User: What chemical problem does this site on the ribonuclease VapC, from Pseudomonadota, pose for a nanobody?

Target: MNWLLDSNILIDYLNGIGPAADVIGKAEATSISRVTWIEVLVGAESPEQTKSLSAWLARFTIIEIDAAIAERAIELRRSRRLRLPDLLIWASAQVHGLILVSRNTRDFPADQPGIHVPYRIRRS

Starting nanobody: DVQLVESGGGLVQAGGSLRVSCAASGRTFGLSGVGWFRQAPGKEREFVAAIFLFADNTYYADSVKGRFTISRDSAKNTVYLQMNSLKPEDTAVYYCAARGLSNAGYFYRDDGYDYWGQGTQVTVSS

Model: The site is mostly helical and mixes hydrophobic side chains, exposed backbone and charged groups, so a binder must cover greasy surface while satisfying the polar atoms beside it. All structures and outcomes here come from computation, not experiment. Numbering is sequential along each chain rather than following an antibody scheme.

User: The first trial substitutes S102I+A104L in the binder's CDR3. Is this variant predicted to bind worse than the start?

Model: Yes, far worse. S102 only grazes target Y13 and W56, while A104 rests against target A21. The variant has no reliable placement. Added hydrophobic bulk may crowd this edge, though either substitution could be responsible.

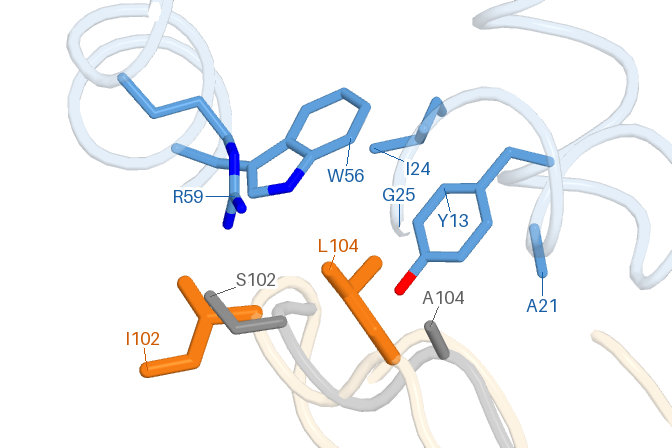
S102I+A104L near target Y13, A21 and W56, with old side chains gray, new ones orange and target residues blue. Dashes in these pictures mark polar contacts in a single prediction; the discussion ignores those that don't recur across predictions.

User: Does F29M+G30N, in CDR1, weaken the modelled interaction?

Model: Yes, greatly. F29 lies against target E48 and hydrogen-bonds through its backbone to target S52, which G30 just brushes. The new contacts are uncertain, so losing the rigid ring is only a possible cause.

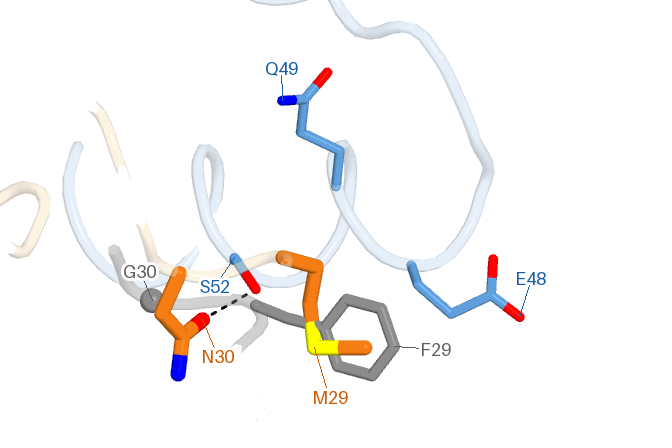
F29M+G30N beside target E48, Q49 and S52.

User: Might G30S+Y59Q be expected to bind more poorly?

Model: Yes, poorer binding is expected. G30 contributes little contact, but CDR2's Y59 hydrogen-bonds to the backbone of target N15 and covers target G16. Glutamine might not reproduce that reach, although no dependable pose is available to check.

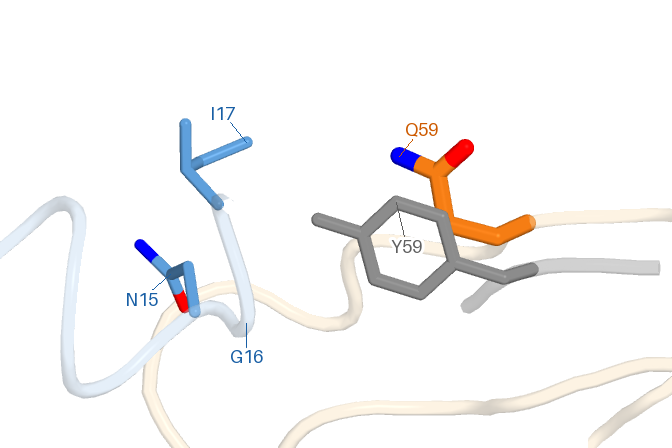
Y59Q near target N15, G16 and I17.

User: Is F29T+N103I a worse binder in the predictions?

Model: Yes, by a wide margin. It replaces the ring against target E48 and the CDR3 residue whose backbone bonds to target Y13. Two β-branched residues could distort these loops, but the resulting arrangement is unresolved.

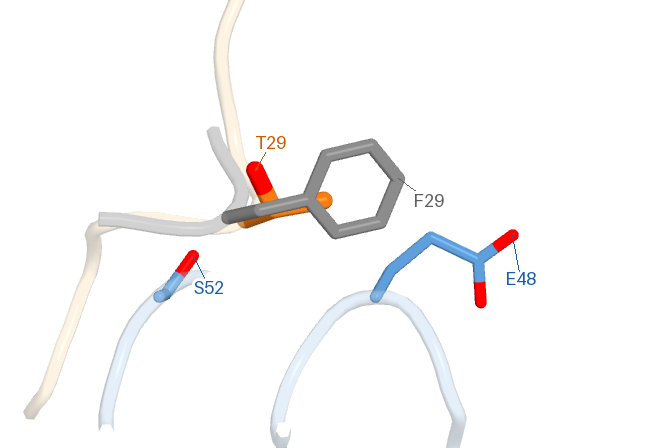
F29T beside target E48 and S52.

User: Does F54S+L101I weaken the computed interaction?

Model: Yes, severely. CDR2's F54 sits against target L14, G43 and L53. CDR3's L101 nestles among target S52, L53 and W56, with backbone hydrogen bonds to target Y13 and W56. No convincing complex emerges, plausibly because serine removes hydrophobic surface while isoleucine reshapes it.

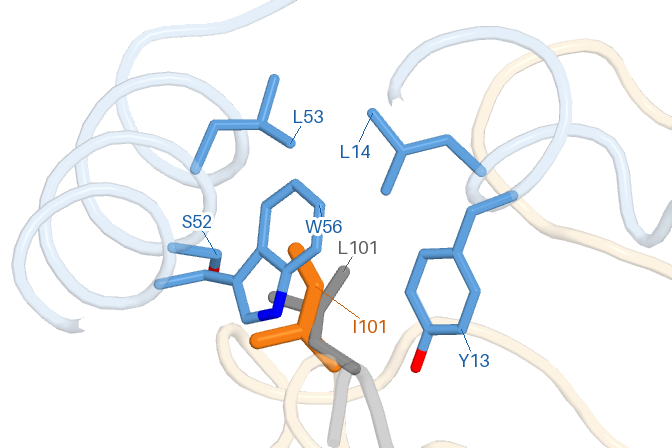
L101I among target L14, S52, L53 and W56.

User: Might A104G+F107P, in CDR3, be expected to bind more poorly?

Model: No, it should bind better, and it becomes the working design. G104 only skims target Y13 and A21, and P107, like the phenylalanine, hardly meets target G16. Binder Y59 and Y106 even lose packing against target G16 and D22, respectively. The contacts do not explain the gain; a more suitable loop conformation might.

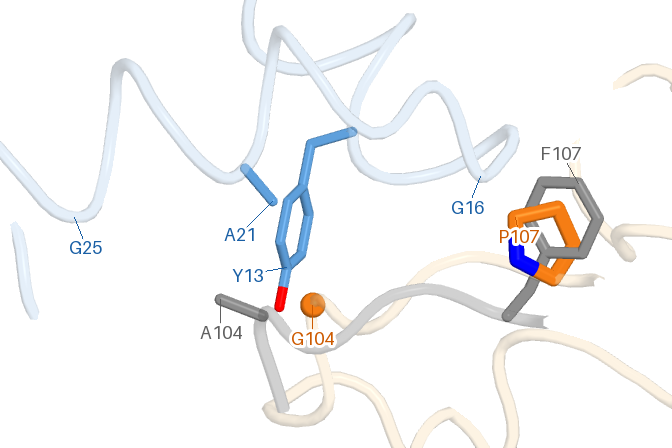
A104G+F107P near target Y13, G16 and A21.

User: Is F29V+F52K predicted to bind worse than this working design?

Model: Yes, much worse. Besides F29's ring on target E48, it removes CDR2's F52, which lies over target N15 and G16. A flexible, charged lysine may cover that stretch poorly, but the variant's position is uncertain.

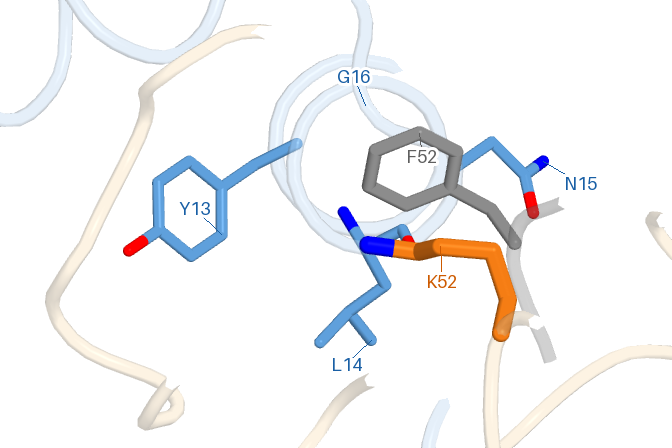
F52K beside target L14, N15 and G16.

User: Does L101W+Y106H weaken the predicted interaction?

Model: Yes, sharply, leaving no trustworthy pose. Tryptophan may be too large for leucine's place beside target L53 and W56. CDR3's Y106 lies on target G18 and P19 and hydrogen-bonds to target D22, which the shorter histidine may not reach.

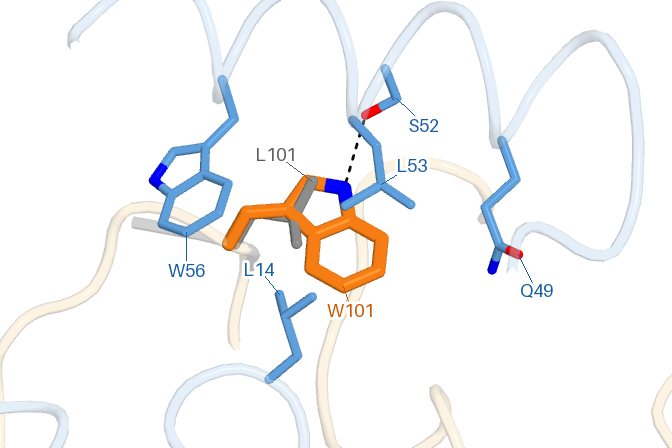
L101W among target S52, L53 and W56.

User: Might F52Y+L101T be expected to bind more poorly?

Model: Yes, far poorer binding is expected, with no settled placement. Tyrosine adds a hydroxyl to the ring over target N15 and G16, while threonine offers less hydrophobic surface to target L53 and W56. Their effects cannot be separated.

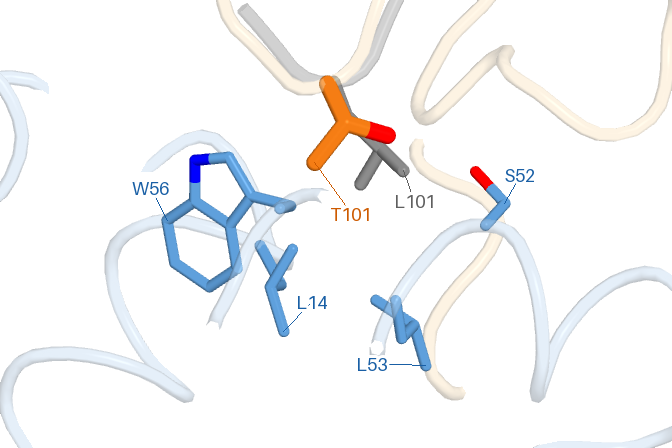
L101T near target L14, L53 and W56.

User: Is F29I+G30Y predicted to bind worse than the working design?

Model: Yes, it is worse. Yet I29 keeps the packing on target E48 and the backbone bond to target S52. Y30 now leans on that serine, and the binder's L53 gains a backbone hydrogen bond to target Q49. These contacts leave the decline unexplained.

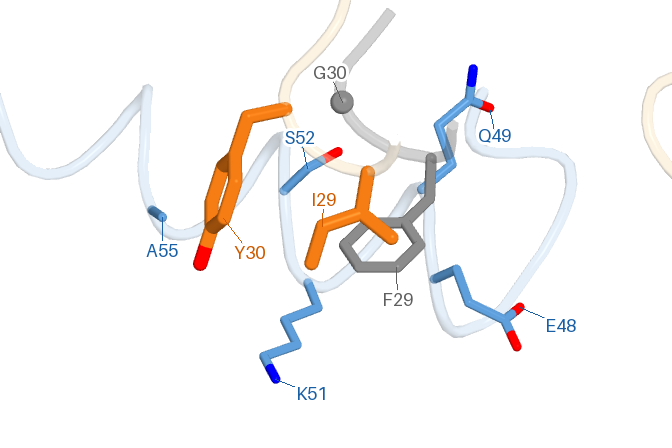
F29I+G30Y beside target E48, Q49 and S52.

User: Does Y59R+L101Q weaken the modelled interaction?

Model: Yes, it weakens it. R59 preserves the tyrosine's hydrogen bonds to the backbone of target N15 and G16. Q101 still meets target Y13 and W56 and hydrogen-bonds to target S52, but loses the packing on target S52 and L53 and the backbone bond to W56. Binder N57 also loses its bond to target N15. Extra packing by binder F54 and P107 apparently cannot compensate, suggesting that a polar amide suits leucine's niche poorly.

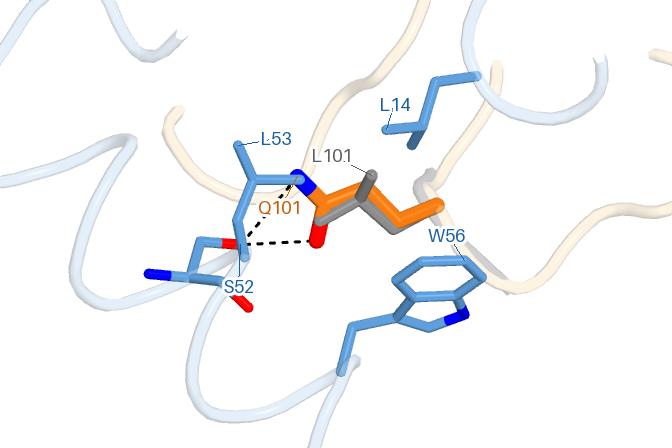
L101Q among target L14, S52, L53 and W56.

User: Might L101N+Y106F be expected to bind more poorly?

Model: Yes, much more poorly, and its pose is doubtful. Asparagine brings polarity to the hydrophobic surface of target L53 and W56, while phenylalanine lacks a hydroxyl to offer target D22. Either could matter.

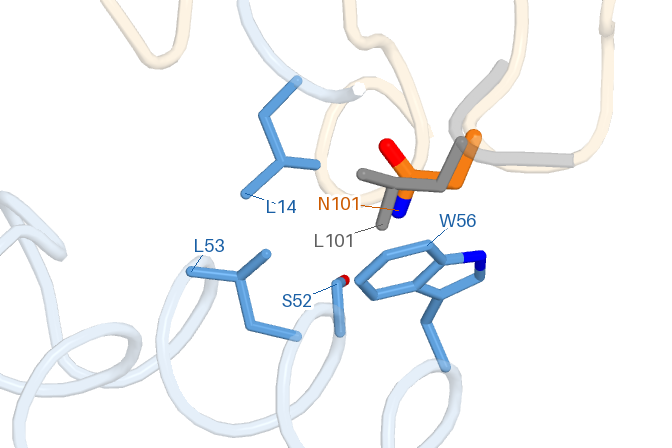
L101N near target L53 and W56, with the variant laid onto the earlier design's pose.

User: Is F54Y+S102E predicted to bind worse than the working design?

Model: No, it is better, and both substitutions carry forward. Y54 keeps phenylalanine's contact with target L14 and L53, gives up target Q49, and adds target I11, V40 and G43. It also hydrogen-bonds to V40's backbone, so it seems to fill a hydrophobic recess while satisfying a polar atom there. E102 forms a salt bridge with target R59, where serine only grazed target Y13 and W56. Both plausibly help, but neither is tried alone.

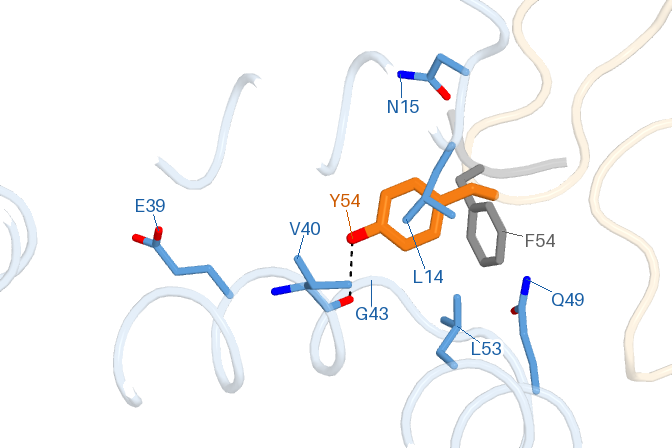
F54Y among target L14, V40, G43 and L53.

User: Does E102D+G104I weaken the computed interaction?

Model: Yes, it does. D102 retains the salt bridge to target R59, I104 reaches target G25, and binder Y106 regains packing on target D22. However, binder N57 loses its hydrogen bond to the backbone of target N15. Bulk at 104 may shift the binder, consistent with the earlier leucine, though the shorter acid could also contribute.

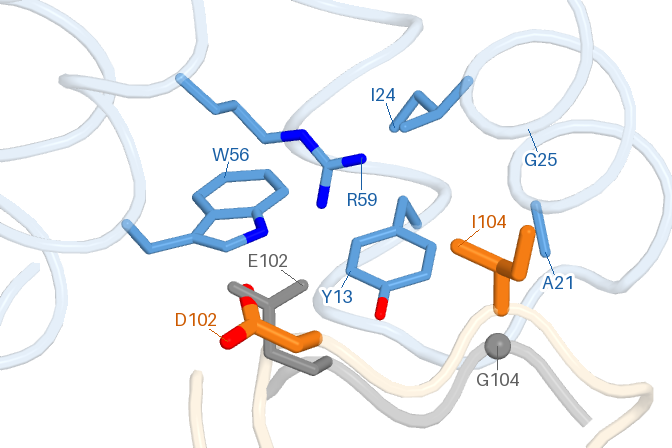
E102D+G104I near target A21, G25 and R59.

User: Might A55N+G112A be expected to bind more poorly?

Model: No, it should bind better, and it becomes the working design. In CDR2, A55 just brushes target N15, and N55 lightly touches target I11 too. CDR3 position 112 has no lasting target contact either way. Binder E102 gains a backbone hydrogen bond to target Y13, so the benefit may be indirect, through loop positioning.

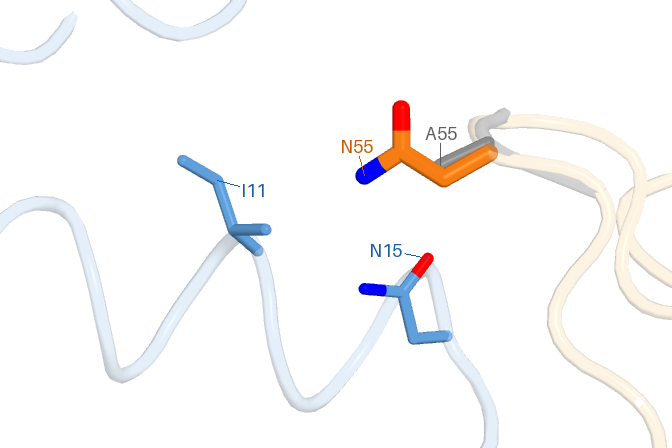
A55N near target I11 and N15.

User: Which design is best overall?

Model: The one carrying F54Y+A55N+S102E+A104G+F107P+G112A. It is predicted to bind far better than the start, with a confidently modelled interface.

Final design: DVQLVESGGGLVQAGGSLRVSCAASGRTFGLSGVGWFRQAPGKEREFVAAIFLYNDNTYYADSVKGRFTISRDSAKNTVYLQMNSLKPEDTAVYYCAARGLENGGYPYRDDAYDYWGQGTQVTVSS

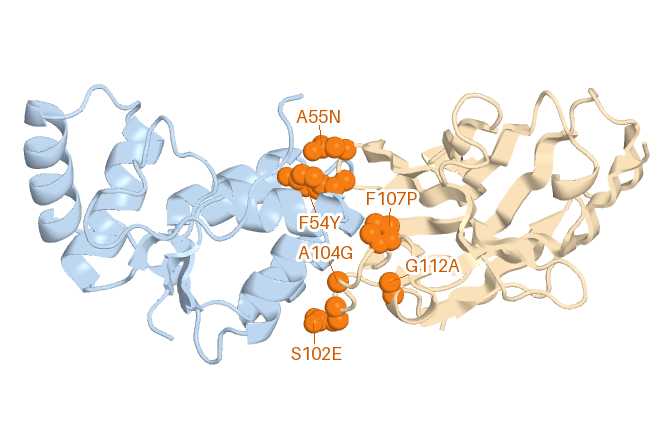
The whole final complex, with the target pale blue, the binder pale orange and side chains that differ from the start as orange spheres.

User: What does this target want from a binder?

Model: The predictions favor a hydrophobic center with well-placed polar partners. Binder L101 fits against target L53 and W56, while Y54 fills the recess by target I11, L14 and V40 and bonds to its backbone. Binder F52, N57 and Y59 supply a flat ring and hydrogen bonds along target N15 and G16, and F29 covers target E48. Around the rim, binder E102 pairs with target R59, framework R72 with target E45, and Y106 with target D22. Glycine at 104 and proline at 107 may help shape CDR3.

The predictions argue against bulk at 104, replacing leucine at 101 with polar, β-branched or much larger residues, and giving up the rings at 29, 52, 54, 59 or 106. Because every trial pairs two substitutions, these preferences for individual positions remain inferences.